The target is a YCII-related domain-containing protein from Zymoseptoria tritici.

Target sequence: MPVASRLLWTLPATRPRRLPATASRYAEALRRHNHEWLVILPDQEGALQRRVQHRSTHLAELSKYPSDFILVGGPYLGGPVQDDAPMDMLGSVILVRASTREEALGELRKDIFARKAVWDFDQALVLPFKSTIRKGM

Starting minibinder sequence: SFREIIEEKLEDARKALDEGDKEELKELLDQIFNWAMYARIDLSEFAEDLVEYMRRGLTEEDIEELFSFNEEFKEYMEERLER

Every structure and outcome here is a computed prediction, not a laboratory measurement.

Problem: What does D30E+N34K do to the starting binder?

Solution: The design ranks worse, so the start remains the incumbent. Asp30 and Asn34, on binder helix 2, both hydrogen-bond to the target's Ser56, and the variant has no reliable pose. Longer side chains may overshoot this partner, though neither substitution is tested alone.

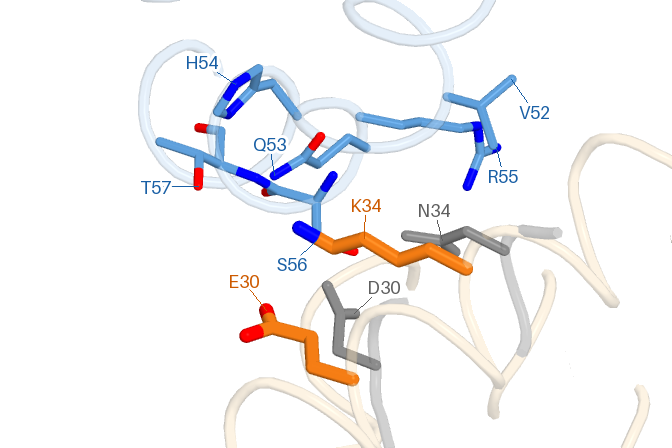
D30E+N34K laid onto the earlier pose near target residues Val52 to Thr57, with old side chains gray, new ones orange and target residues blue. These views use one predicted model apiece and draw its polar contacts as dashes; some don't hold up in repeat predictions, and the text doesn't count them.

Problem: How does N70D, in a binder loop, fare?

Solution: It ranks about the same and is not kept. Asn70 hydrogen-bonds to the target's Ser56, whereas Asp70 forms a salt bridge with its Arg55. The pose shifts: binder Asn34 gains contacts, but Glu72 loses its own bridge to that arginine and Arg40 loses contacts with target Asp84 and Ala85. Gains and losses seem to cancel.

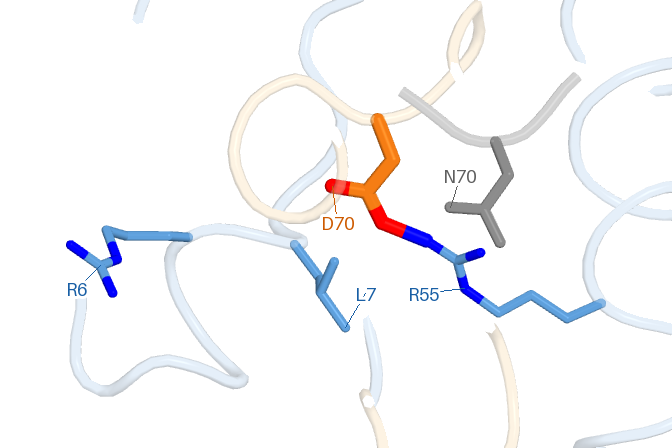
N70D near target Arg6, Leu7 and Arg55, with the old binder laid onto the new pose.

Problem: What follows from Y53F in binder helix 3?

Solution: The design ranks better and becomes the incumbent. Neither ring steadily touches the target, so removing the hydroxyl presumably acts indirectly. Binder Asn34 and Met37 gain contacts with target Arg55, while binder Arg40 and Asn70 lose some of theirs.

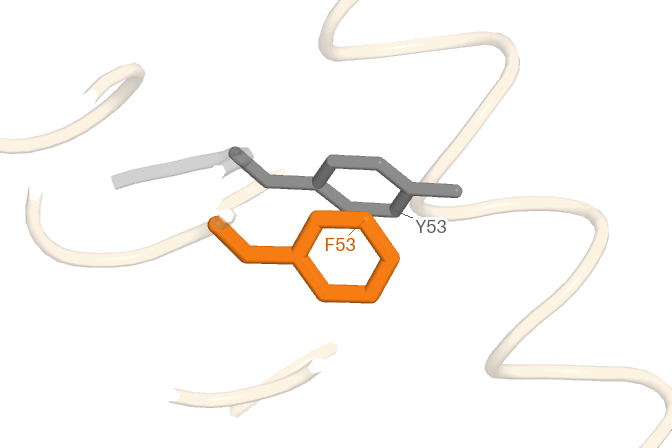
Y53F, with no target residue close enough to draw.

Problem: What is the effect of F2Y+A39G?

Solution: The pair is predicted to be severely damaging and is dropped. Binder Phe2 rests on target Pro86, which binder Ala39 only grazes, and the variant cannot be placed with confidence. The added hydroxyl may suit a nonpolar contact poorly, or glycine may loosen helix 2.

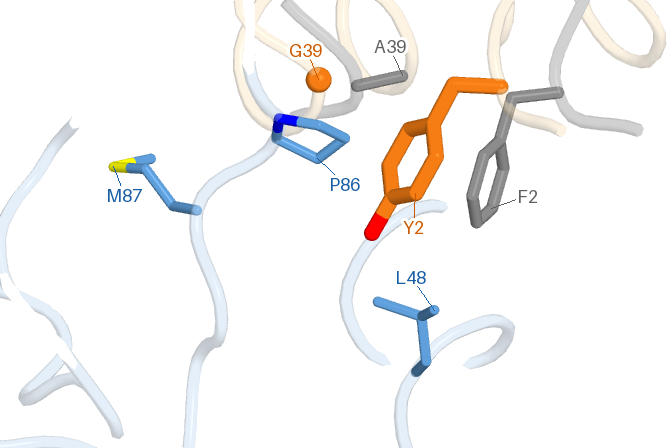
F2Y+A39G near target Leu48, Pro86 and Met87.

Problem: How does M37D, in binder helix 2, compare with the incumbent?

Solution: It is expected to be a weaker binder and is set aside. Met37 lies against the target's Arg55 and Met87. Asp37 adds a salt bridge to the arginine but loses the methionine, suggesting that in this pose the charge pair does not repay the lost nonpolar packing.

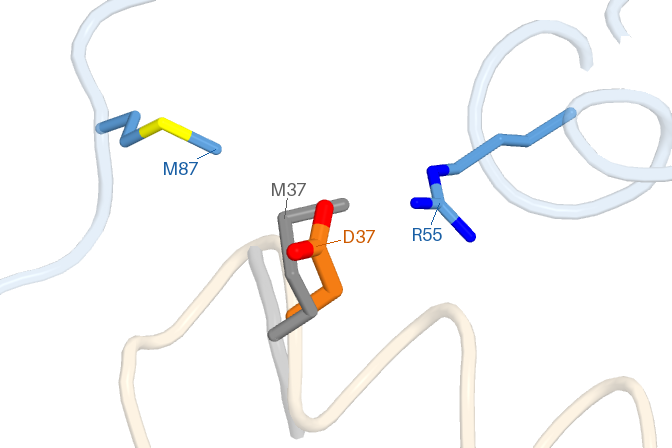
M37D beside target Arg55 and Met87.

Problem: What happens with W35F+E71P?

Solution: The design ranks far better and is the new incumbent, now carrying Y53F+W35F+E71P. Binder Trp35 packs against target Gln49 and Val52, and Phe35 adds Gln53. Binder position 71, in helix 5, makes no steady contact as either residue.

Elsewhere, binder Phe2 moves from target Pro86 to Leu48, binder Ile5 meets target Gln49, and binder Asn34 meets target Val52. Target Met87 loses its packing with binder Met37 and a backbone-to-backbone hydrogen bond with binder Tyr38. The smaller ring may let the helices settle together, but the proline could also contribute.

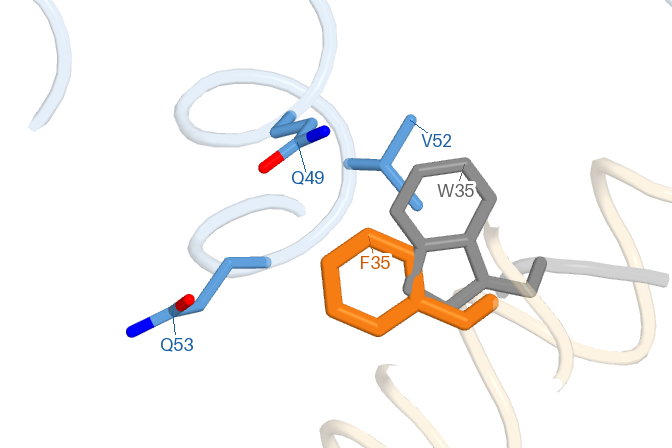
W35F against target Gln49, Val52 and Gln53.

Problem: What does M37D do in this background?

Solution: It is predicted to be tolerated, with no clear gain, and the incumbent stays. Neither Met37 nor Asp37 now holds a steady target contact, so there is apparently no packing left to lose.

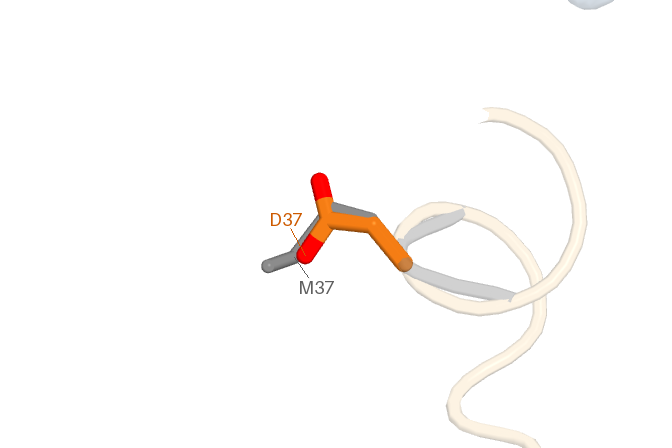
M37D, with no target residue within drawing range.

Problem: How does Q31L+Y38K, in binder helix 2, turn out?

Solution: The predicted effect is strongly negative, and the pair is discarded. Binder Gln31 leans on target Gln53. Binder Tyr38 packs among target Leu48, Val52, Pro86, Met87 and Met89 and hydrogen-bonds to the Met87 backbone. No dependable pose remains. Lysine probably suits that hydrophobic pocket badly, although Leu31 may share the blame.

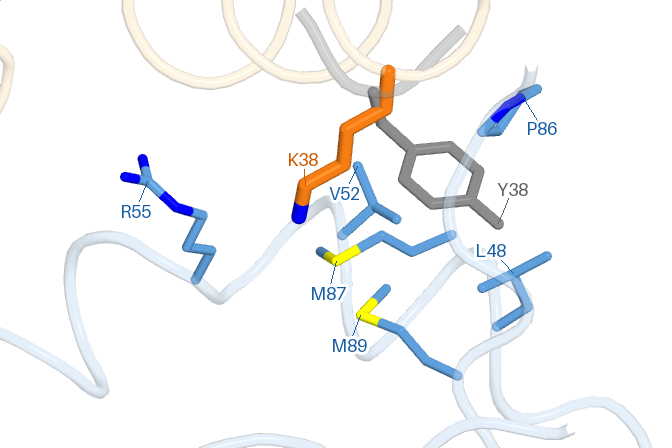
Y38K laid onto the earlier pose among target Leu48, Val52, Arg55, Pro86, Met87 and Met89.

Problem: And Y38N on its own?

Solution: It ranks far worse and is not adopted. The pose becomes uncertain, plausibly because a small polar amide cannot fill the pocket that the binder's tyrosine occupies.

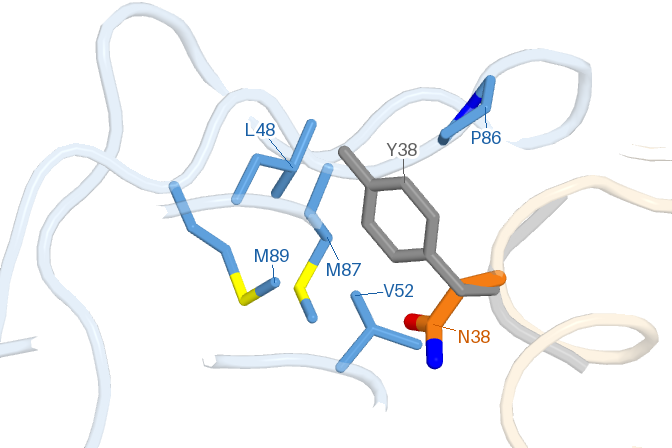
Y38N laid onto the earlier pose among target Leu48, Val52, Pro86, Met87 and Met89.

Problem: What about F35I+Y38N?

Solution: This design is expected to be a much weaker binder, leaving the incumbent in place. Both aromatic rings that flank the target's Val52 are gone, and no convincing pose emerges. Y38N alone already does comparable harm, so little can be inferred about isoleucine.

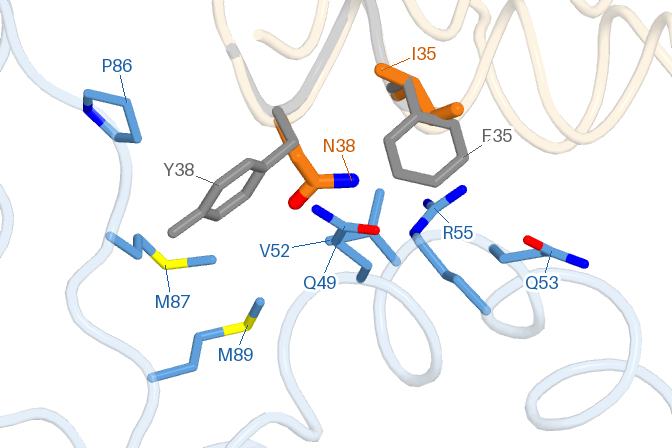
F35I+Y38N laid onto the earlier pose near target Gln49, Val52, Gln53 and Met87.

Problem: How does the binder respond to F2N+D30T?

Solution: The design ranks far worse and is dropped. Binder Phe2 covers target Leu48 and Gln49, while binder Asp30 hydrogen-bonds to target Ser56. The variant has no trustworthy pose, which could reflect the loss of the ring, the carboxylate or both.

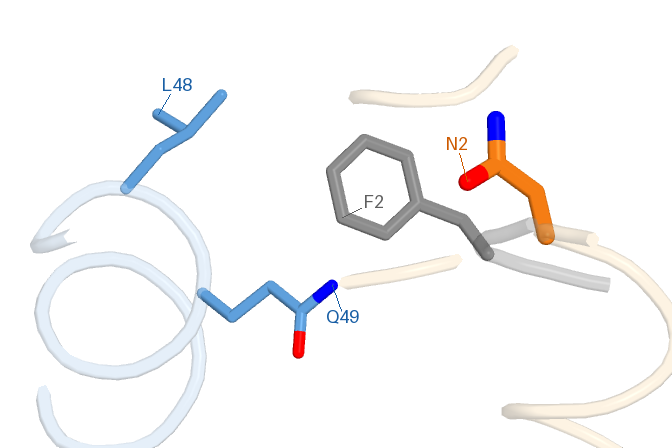
F2N laid onto the earlier pose beside target Leu48 and Gln49.

Problem: What does Y38L do?

Solution: It is predicted to be very damaging, so the binder keeps Tyr38. The variant cannot be positioned reliably. Leucine is hydrophobic but shorter and branched, which suggests that the pocket between target Val52 and Met89 needs a ring's reach and flat shape too.

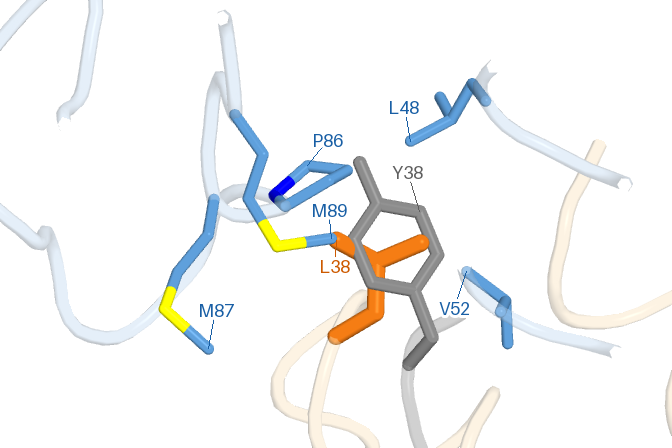
Y38L among target Leu48, Val52, Pro86, Met87 and Met89.

Problem: Where does F35I+F69A stand?

Solution: It ranks worse, and the incumbent holds. Binder Ile35 keeps target Val52 and Gln53 but loses Gln49. Phe69, in binder helix 4, packs against target Ser56, Leu59 and Ala60 and makes a backbone hydrogen bond to Arg55; Ala69 merely brushes Arg55 and Ser56. Binder Asn34 and Arg40 also each shed a contact. Reduced packing probably explains the decline, though the substitutions cannot be separated.

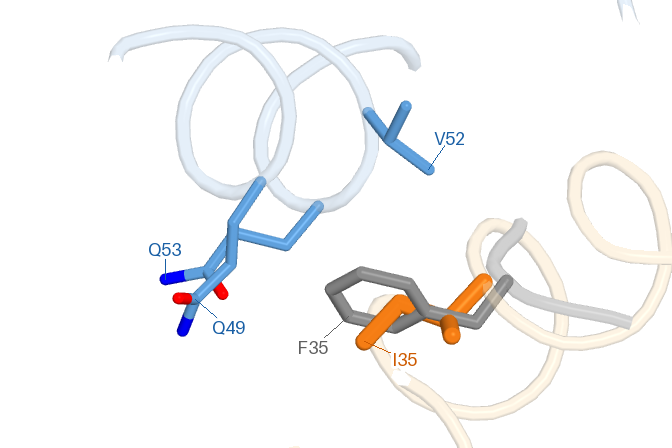
F35I beside target Gln49, Val52 and Gln53.

Problem: What comes of D30Q+N34M?

Solution: The predicted effect is sharply negative, and neither substitution is kept. Binder Asn34 packs against target Val52 and Arg55 and hydrogen-bonds to Arg55 and Ser56, the serine that binder Asp30 also engages. No firm pose survives. Methionine cannot readily make those bonds, and glutamine alters both length and charge.

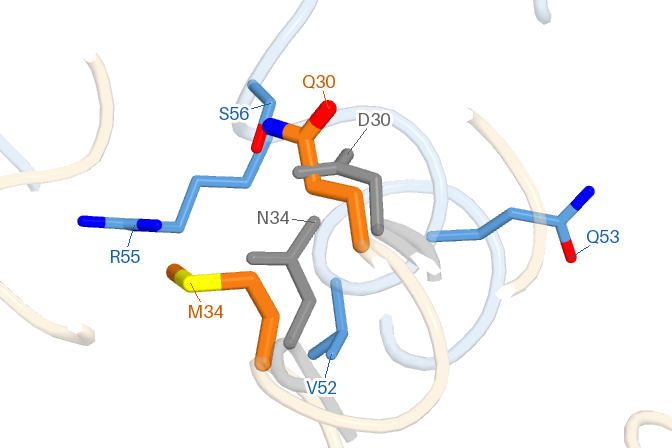
D30Q+N34M laid onto the earlier pose near target Val52, Gln53, Arg55 and Ser56.

Problem: And D30Q+N34S?

Solution: A much weaker binder is expected, so the incumbent is unchanged. The pose is again unresolved. Serine can hydrogen-bond but may be too short to span target Arg55 and Ser56; the shared D30Q could also be responsible.

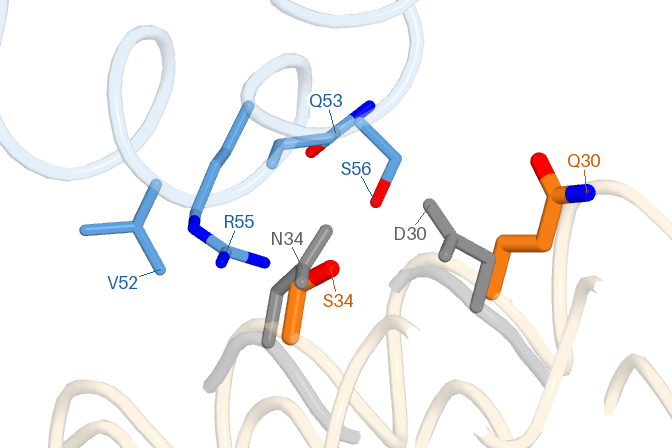
D30Q+N34S laid onto the earlier pose near target Val52, Gln53, Arg55 and Ser56.

Problem: How does N34D fare alone?

Solution: It ranks far worse and is rejected. Aspartate matches asparagine in size, yet the pose becomes unreliable despite the positive target Arg55 nearby. The site probably needs the amide, which both donates and accepts hydrogen bonds, and another negative charge beside binder Asp30 may be unfavorable.

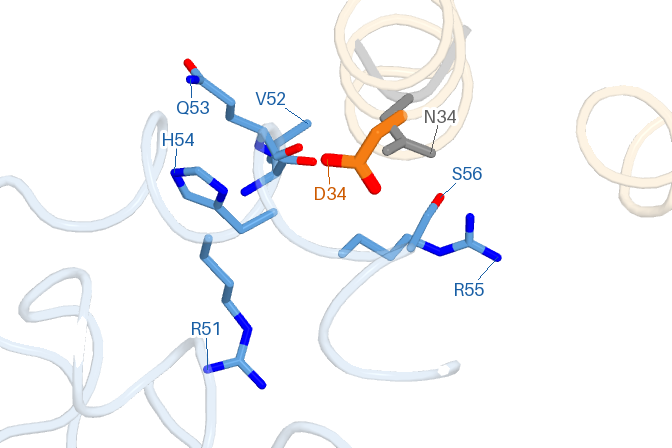
N34D laid onto the earlier pose near target residues Arg51 to Ser56.

Problem: What is the result of Y38F?

Solution: It is predicted to be tolerated, ranking level with the incumbent, which stays. Binder Phe38 retains target Leu48, Val52, Pro86 and Met89 but loses Met87, including the hydrogen bond, and binder Phe2 leaves target Leu48. The ring evidently matters more than its hydroxyl.

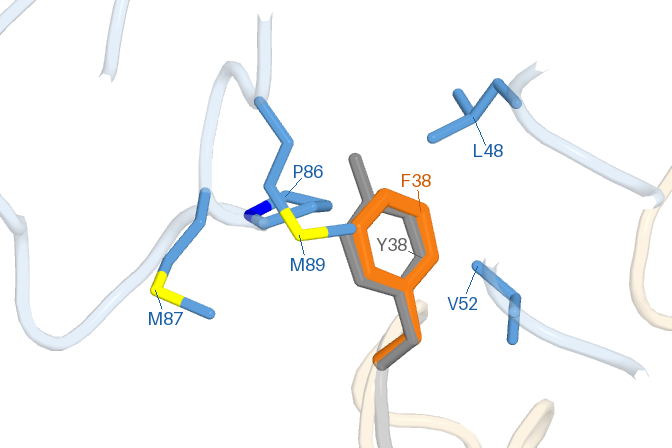
Y38F among target Leu48, Val52, Pro86, Met87 and Met89.

The best design overall carries W35F+Y53F+E71P, ranks far better than the start and has a confidently predicted interface.

Final sequence: SFREIIEEKLEDARKALDEGDKEELKELLDQIFNFAMYARIDLSEFAEDLVEFMRRGLTEEDIEELFSFNPEFKEYMEERLER

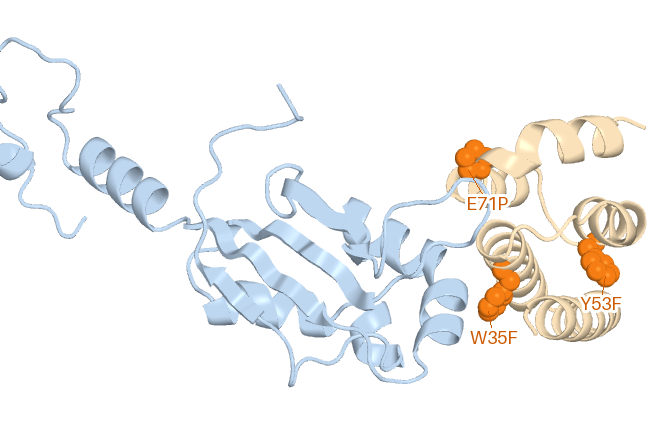
The final complex, with the target pale blue, the binder pale orange and the side chains that differ from the start as orange spheres.

The predictions favor a binder that lays helix 2 along the target's Leu48 to Ser56. The clearest preferences are an aromatic ring at binder position 38, where Tyr or Phe serves but Leu and Asn do not, and the neutral amide of Asn34 against target Arg55 and Ser56.

Evidence from paired substitutions also favors binder Phe2 and Phe35 over the target's Leu48 to Gln53, Asp30 at target Ser56, and Phe69 against target Leu59 and Ala60. Binder Arg40 hydrogen-bonds to the backbone of the target's Gln82 to Ala85 loop but is never varied. Away from the interface, binder Phe53 is predicted to be advantageous, while Pro71's own contribution is unknown.

The predictions argue against replacing the contacting rings with smaller side chains, and against adding acids simply to pair with target Arg55: aspartate at binder position 34, 37 or 70 brings no gain.